The target is bacterial D-alanine--poly(phosphoribitol) ligase subunit 2.

Target sequence: METLLKILAELRPDVDFEENKELVDSGELDSFDIVSLVGELCEAYEIQIGAEDIIPENFNSVEAIMALVKRLQED

Starting nanobody, numbered sequentially along its chain: QVQLQESGGGLVQAGGSLRLSCAASGTDIFLFDVGWYRQAPGKQREWVAGIDIFGKAKYADFVKGRFTISRDNAKNTVFLQMNSLKPEDTAVYYCNRYRPHHLSAFGPWGKGTQVTVSS

Backbone model:
């Protein structure tokens, strides 16, 4: 969790990730943010994120992002 | 470096159909949003349709349900299916990386693919 929050704060220090539960749906995070985040998550957590994982419900909140990471770590 | 190549254009009678292809090289196309643009002689280039990394499509008003944008990650390609073509659709069509909020392109332009619709 702390690693994820650090990544998010470095990516977008202007965004309140803990308050926003519609990060993708609201447009707060754009496609560049998501692609950058995917790259950082893959490196930090040693996971692979594929095209099928790139859906709004996996990225709309910090909780959703962490759940995605945990699922991919169990593979 | 990311390169997008257009193909699939041609000559077709009004009411006909064409499918344009936007093939990526040097990267995976699912990592960026793709937009289609067109430019008729003497006119400014205009946005036609776009598809984001989540597969969400947007269309210009003049499309009116005639065109469908899609992506095929296995072929590393974005498609524009154009149905019910009209002579006013005649133009060179381009694909590019695009910003959905502004509809603007931000990568290099390719050569495009000519679409000609005869009456």
């Amino acid at each position: 969790m702390e690693t994820l929050l650090k990544i998010l704060a470095e990516l977008r220090p202007d965004v309140d990730f803990e308050e926003n539960k519609e990060l993708v749906d609201s447009g707060e995070l754009d496609s560049f943010d998501i692609v950058s985040l995917v790259g950082e998550l893959c490196e930090a957590y040693e996971i692979q994120i594929g095209a099928e994982d790139i859906i709004p419900e996996n990225f709309n909140s910090v909780e959703a992002i962490m759940a995605l990471v945990k699922r991919l770590q169990e593979d | 470096q990311v390169q997008l190549q257009e193909s699939g254009g041609g000559l077709v009678q009004a009411g006909g159909s064409l499918r344009l292809s936007c093939a990526a090289s040097g990267t995976d196309i699912f990592l960026f949003d793709v937009g289609w643009y067109r430019q008729a002689p003497g006119k400014q280039r205009e946005w036609v349709a776009g598809i984001d990394i989540f597969g969400k499509a947007k269309y210009a008003d003049f499309v009116k349900g005639r065109f469908t944008i899609s992506r095929d990650n296995a072929k590393n390609t974005v498609f524009l299916q154009m149905n019910s073509l009209k002579p006013e659709d005649t133009a060179v069509y381009y694909c590019n990386r695009y910003r959905p909020h502004h509809l603007s392109a931000f990568g290099p332009w390719g050569k495009g693919t000519q679409v000609t619709v005869s009456s």

Every structure and outcome here is a computed prediction, and none has been measured.

## Positions 53 and 97

Take I to A at position 53 and R to Y at position 97. The binder's I53, in CDR2, packs against target S31, I34 and I54, while its R97, in CDR3, grazes target F32. Where does this variant land relative to the template, our best design so far, which for now is the starting nanobody?

Below it, in predicted binding, and with no reliable pose. Alanine probably leaves a hydrophobic gap, though either replacement could be responsible.

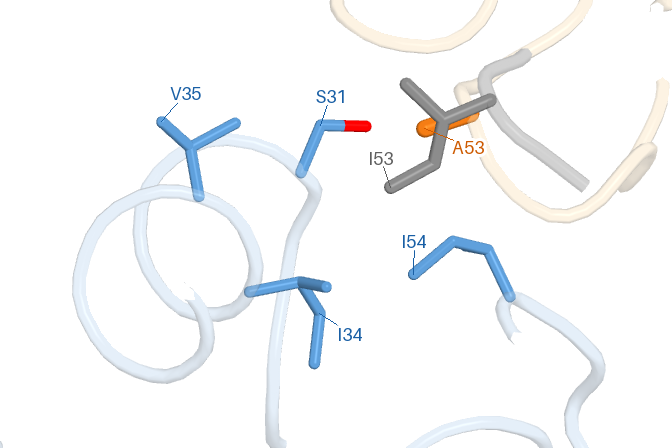
I to A at position 53 near target S31, I34, V35 and I54, with the old side chain gray, the new one orange and the target blue. These views use one predicted model apiece and draw its polar contacts as dashes; some don't hold up in repeat predictions, and the text doesn't count them.

## Position 106

The binder's F106, in CDR3, rests on target F32. Is it true that F to W at position 106 leaves predicted binding unaffected?

Yes, essentially, so the template stays. Tryptophan rests on the same residue, and its larger ring seems to add nothing.

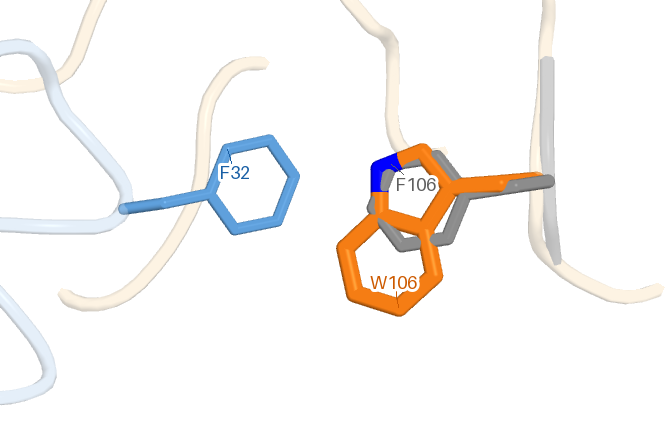
F to W at position 106 near target F32, with the old binder laid onto the new pose.

## Position 30

In CDR1, the binder's F30 lies against the target's loop residues G50, A51 and I54. With I to F's usual likeness in mind, both being hydrophobic, does F to I at position 30 make the modelled complex more or less stable?

Less stable, and the pose becomes uncertain. A flat ring may cover the small glycine and alanine better than a branched chain can.

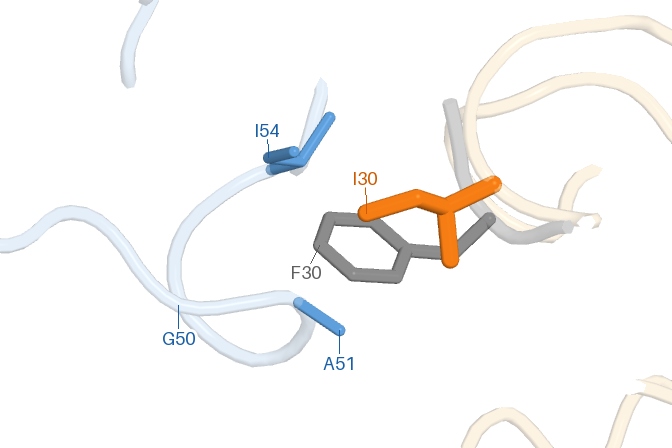
F to I at position 30 near target G50, A51 and I54.

## Positions 53 and 99

Suppose we introduce I to W at position 53 and R to I at position 99. The binder's I53 sits against target S31, I34 and I54, and its R99, in CDR3, brushes target F32. What happens to predicted binding?

It decreases, and no dependable pose emerges. Tryptophan may be too bulky here, but losing the arginine could also matter.

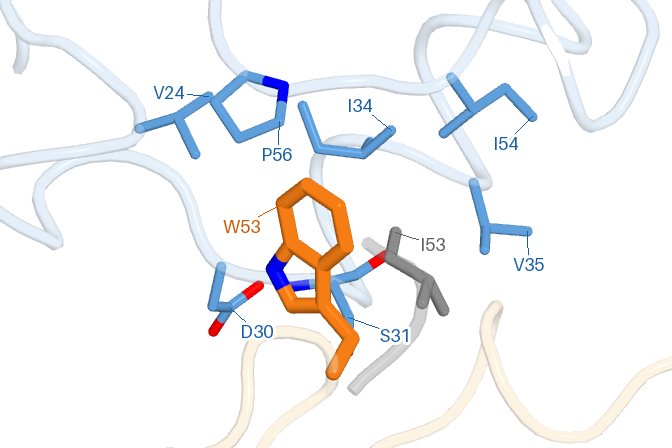
I to W at position 53 amid target residues including S31, I34, V35 and I54.

## Positions 97 and 106

The binder's R97 skims target F32, and its F106 packs against it. If only gains in predicted binding count, does R to K at position 97 with F to W at position 106 qualify?

It doesn't; the prediction is flat. Neither new residue holds a steady contact with the target, which suggests that these contacts with F32 contribute little.

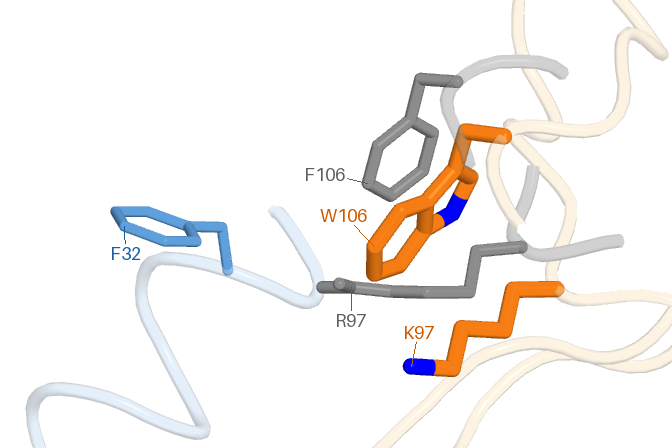
F to W at position 106 and R to K at position 97, with target F32.

## Position 31

The binder's L31, in CDR1, packs against V35 on a target helix. Should we expect L to F at position 31 to bind worse than the template?

Yes, it is predicted to bind worse, with no trustworthy pose. The rigid ring may fit poorly where leucine sat, though no contacts are available to confirm that.

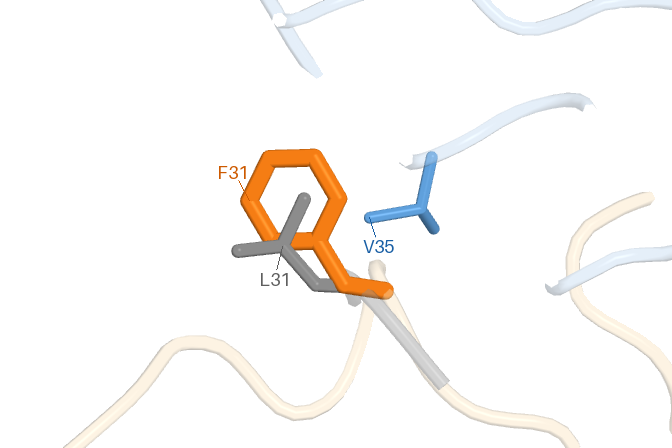
L to F at position 31 near target V35.

## Position 53

Now try I to M at position 53, replacing the binder's contact with target S31, I34 and I54. Where does this variant land against the template?

Below it in the prediction, without a settled pose. Methionine is hydrophobic and similar in size, so isoleucine's compact, branched shape probably matters.

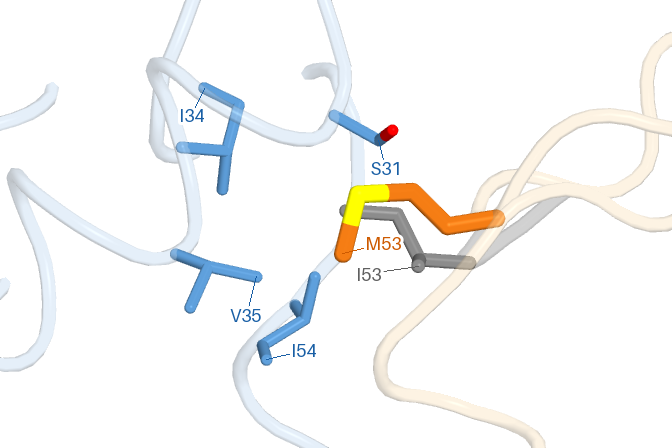
I to M at position 53 near target S31, I34, V35 and I54.

## Positions 31 and 54

The binder's L31 meets target V35, and its F54, in CDR2, nestles among target V24, I34, I54, I55 and P56. Would L to N at position 31 with F to Y at position 54 leave predicted binding untouched?

No, it drops, and the pose is unresolved. Both replacements bring polar groups to hydrophobic surfaces, a plausible cost that we cannot divide between them.

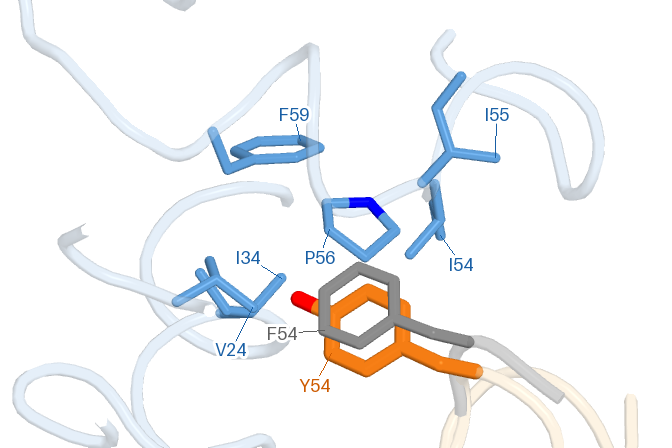
F to Y at position 54 near target V24, I34, I54, I55, P56 and F59.

## Positions 30 and 54

Consider F to Y at position 30 and F to M at position 54. The first ring covers target G50, A51 and I54, and the second fills the hydrophobic patch around target I34 and P56. Is the modelled complex more or less stable?

About equally stable, so the template stands. Tyrosine keeps target A51 and I54 but loses G50, while methionine keeps all its predecessor's partners and reaches target F59. A flexible hydrophobic chain can apparently stand in for the ring at position 54.

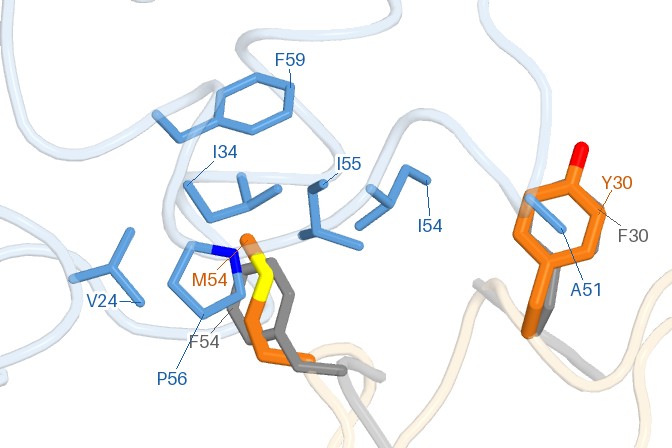
F to M at position 54 and F to Y at position 30, with target residues including I34, A51, I54 and F59.

## Position 31 again

Say we make L to M at position 31, where the binder's leucine leans on target V35. What happens to predicted binding?

It stays put. Methionine only grazes V35, so close packing on that valine seems dispensable.

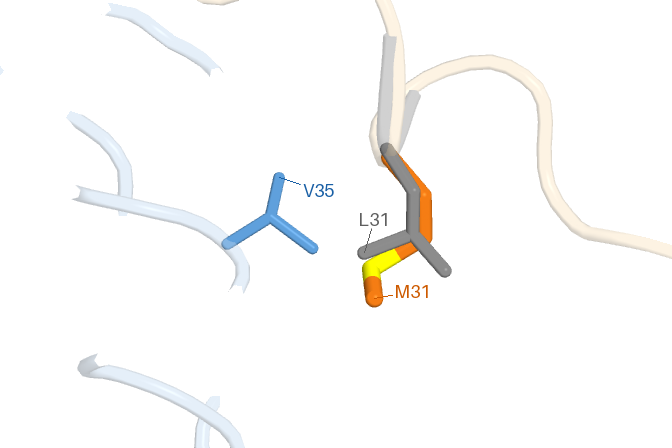
L to M at position 31 near target V35.

## Position 58

The binder's K58, in CDR2, has no lasting contact with the target. Does K to D at position 58 qualify as an improvement?

It does; predicted binding goes up, and this variant becomes the template. Aspartate makes no lasting contact either, so contacts do not explain the gain. The charge reversal might act indirectly, perhaps within the nanobody itself.

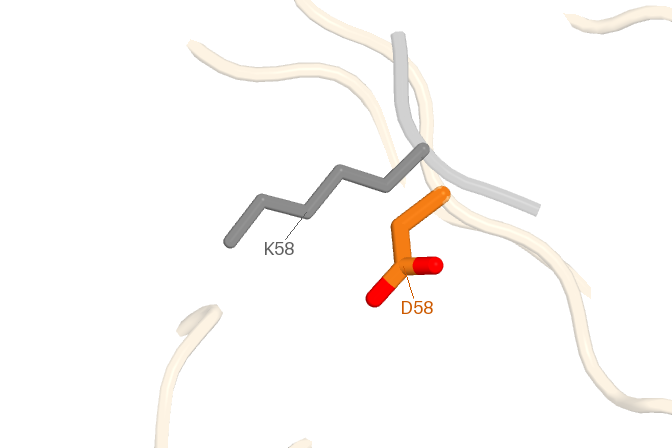
K to D at position 58, with no target residue close enough to draw.

## Positions 30 and 54 again

Take F to D at position 30 and F to I at position 54, replacing the binder's rings on target G50, A51 and I54 and on the patch around target P56. Should this variant be expected to bind worse than the template?

Yes, far worse, and it has no credible pose. A charge against a nonpolar loop is probably costly, and isoleucine may be too short to span the patch.

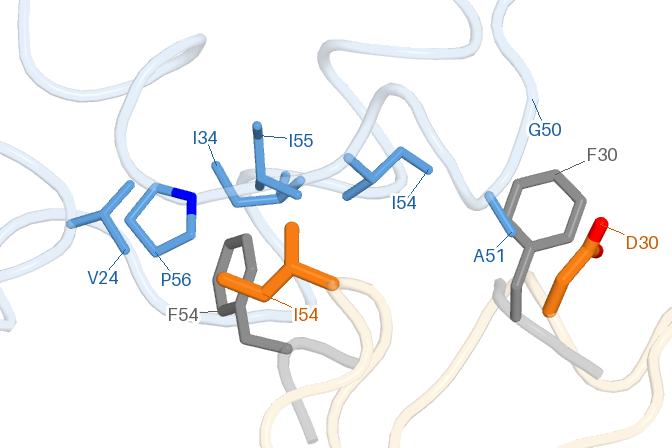
F to I at position 54 and F to D at position 30, with target residues including G50, A51, I54 and P56.

## Positions 52 and 101

The binder's D52, in CDR2, just reaches target S31, and its H101, in CDR3, has no steady partner. Where does D to E at position 52 with H to T at position 101 land?

Above the template in predicted binding, so both replacements carry forward. E52 packs against target S31, and T101 brushes target D30. The binder's F54 gains target F59, while its I53 loses target S31 and its framework N73 loses target A51. Glutamate's extra reach may help, but neither replacement is tested alone.

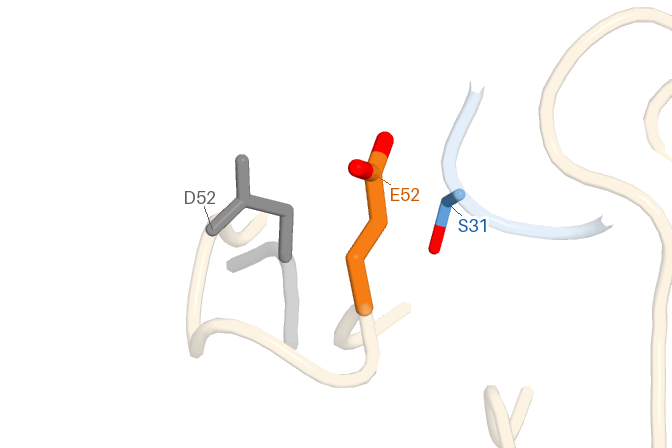
D to E at position 52 near target S31.

## Position 28

The binder's D28, in CDR1, makes no consistent contact with the target. Is it true that D to P at position 28 leaves predicted binding unaffected?

Yes, essentially, and the template is unchanged. Proline also stays clear of the target, and the loop appears to tolerate it.

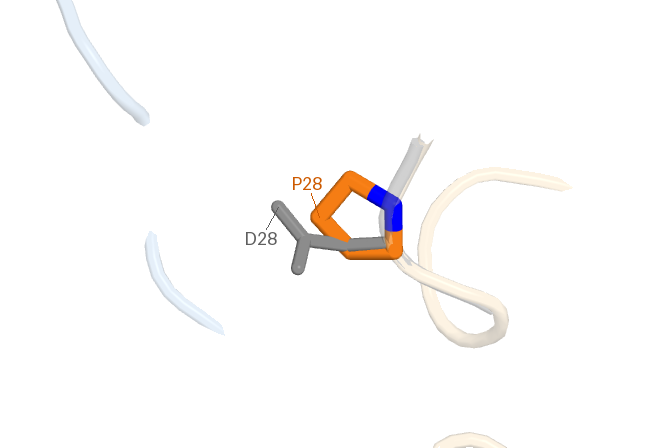
D to P at position 28, with no target residue close enough to draw.

## Position 53 again

In the current template, the binder's I53 packs against target I34, V35 and I54. Does I to L at position 53 make the modelled complex more or less stable?

Less stable. Leucine touches the same residues, so the contacts alone do not explain it. As with methionine, the likely issue is shape: isoleucine branches closer to the backbone and may fit more snugly.

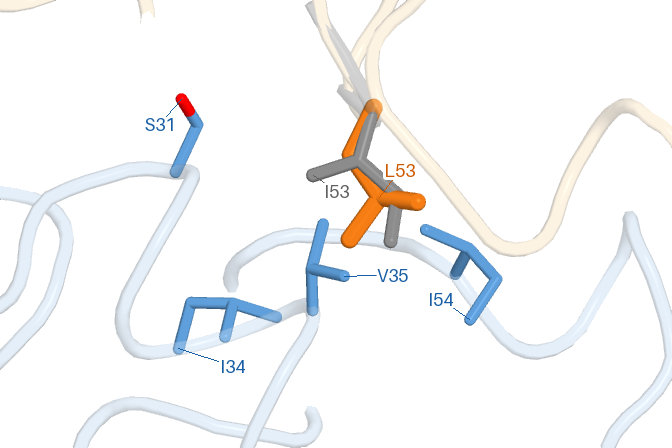
I to L at position 53 near target S31, I34, V35 and I54.

## The rings at 30 and 54

Suppose we introduce F to V at position 30 and F to L at position 54. The first ring lies on target G50, A51 and I54, and the second on target V24, I34, I54, I55, P56 and F59. What happens to predicted binding?

It falls sharply, leaving no reliable pose. Both side chains remain hydrophobic but shrink, so lost coverage at one or both sites is the likely cause.

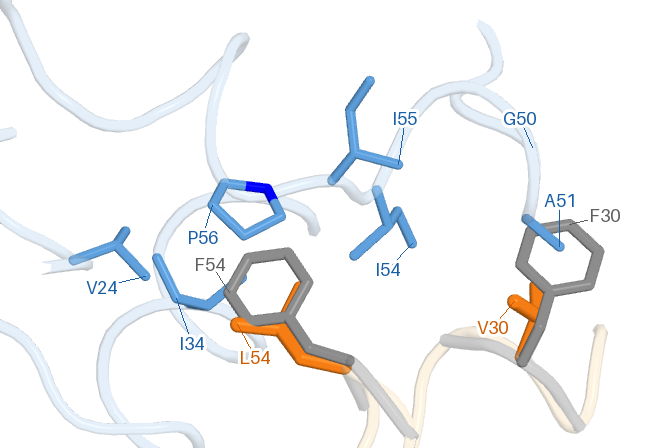
F to L at position 54 and F to V at position 30, with target residues including G50, A51, I54 and P56.

## Positions 31 and 104

The binder's L31 now lightly touches target V35, V38, I49 and I54, while its S104, in CDR3, has no regular contact. Does L to Y at position 31 with S to L at position 104 qualify as an improvement?

It does; predicted binding rises, and both join the template. Y31 packs against target V38, I49 and I54 and hydrogen-bonds to the backbone of I49, while L104 finds no steady partner. That bond could explain why tyrosine suits a site where phenylalanine fared worse, but the template has changed since then, and L104 may contribute.

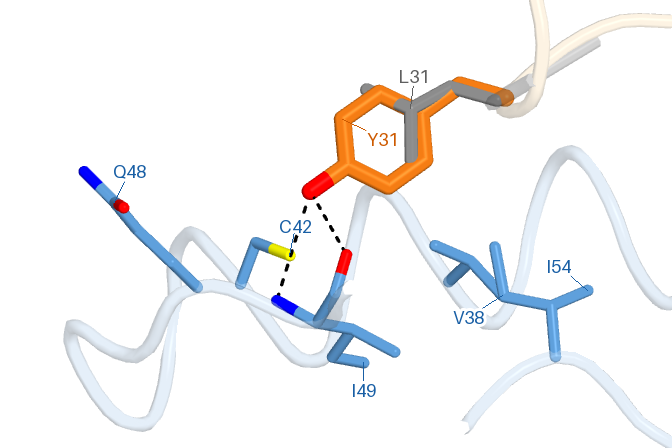
L to Y at position 31 near target V38, C42, Q48, I49 and I54.

## Positions 33 and 100

The binder's D33, in CDR1, hydrogen-bonds to target S31, which its P100, in CDR3, only skims. Should we expect D to S at position 33 with P to A at position 100 to bind worse than the template?

Yes, much worse, with the pose in doubt. Serine may be too short to keep the hydrogen bond, and alanine may loosen CDR3; the two effects cannot be separated.

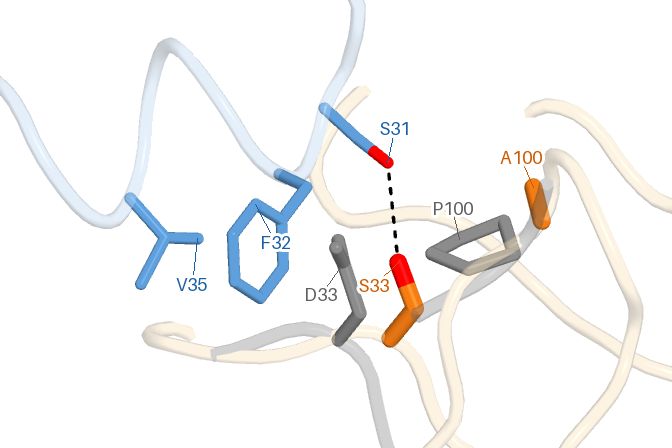
D to S at position 33 and P to A at position 100, with target S31, F32 and V35.

## Position 28 again

Return to D to P at position 28, on a template that now carries Y31 and L104. The binder's D28 still has no steady target contact. Where does the variant land this time?

Above the template in predicted binding, and it is kept. Proline makes no steady contact itself, but the binder's Y31 gains target C42 and its N73 regains target A51. Proline may stiffen CDR1 in a shape that suits the tyrosine, which would explain why it made no difference earlier.

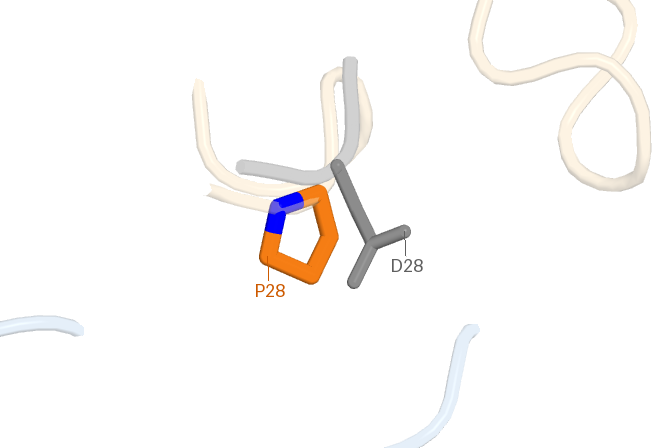
D to P at position 28, again with no target residue near enough to draw.

## What the target wants

That variant is the best overall, with a confidently modelled interface and far better predicted binding than the start. It carries P28, Y31, E52, D58, T101 and L104.

Final sequence: QVQLQESGGGLVQAGGSLRLSCAASGTPIFYFDVGWYRQAPGKQREWVAGIEIFGKADYADFVKGRFTISRDNAKNTVFLQMNSLKPEDTAVYYCNRYRPTHLLAFGPWGKGTQVTVSS

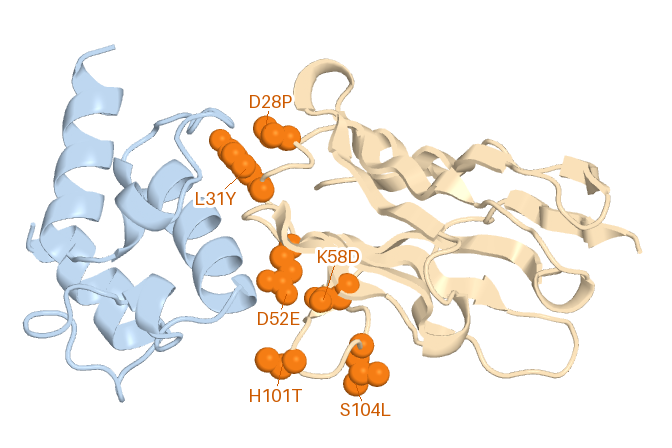
The whole final complex, with the target pale blue, the binder pale orange and the side chains that differ from the start as orange spheres.

The predictions favor a hydrophobic core built from CDR1 and CDR2. Binder position 30 wants an aromatic ring over the target's G50, A51 and I54, and position 53 wants isoleucine against target I34, V35 and I54. Position 54 suits phenylalanine, or possibly methionine, on the patch around target P56. At position 31, tyrosine offers both packing and a hydrogen bond to the backbone of target I49.

Beside that core, the predictions favor D33 and E52 at target S31, though the evidence for each comes from paired replacements. The binder's R99 and F106 rest on target F32, where a larger ring at position 106 brings no gain. Away from the contacts, D58 helps, as does P28 once Y31 and L104 are present.

The models argue against exchanging the binder's I53 even for a close relative, putting small or charged residues in place of its rings at 30 and 54, or giving up D33 and P100 together.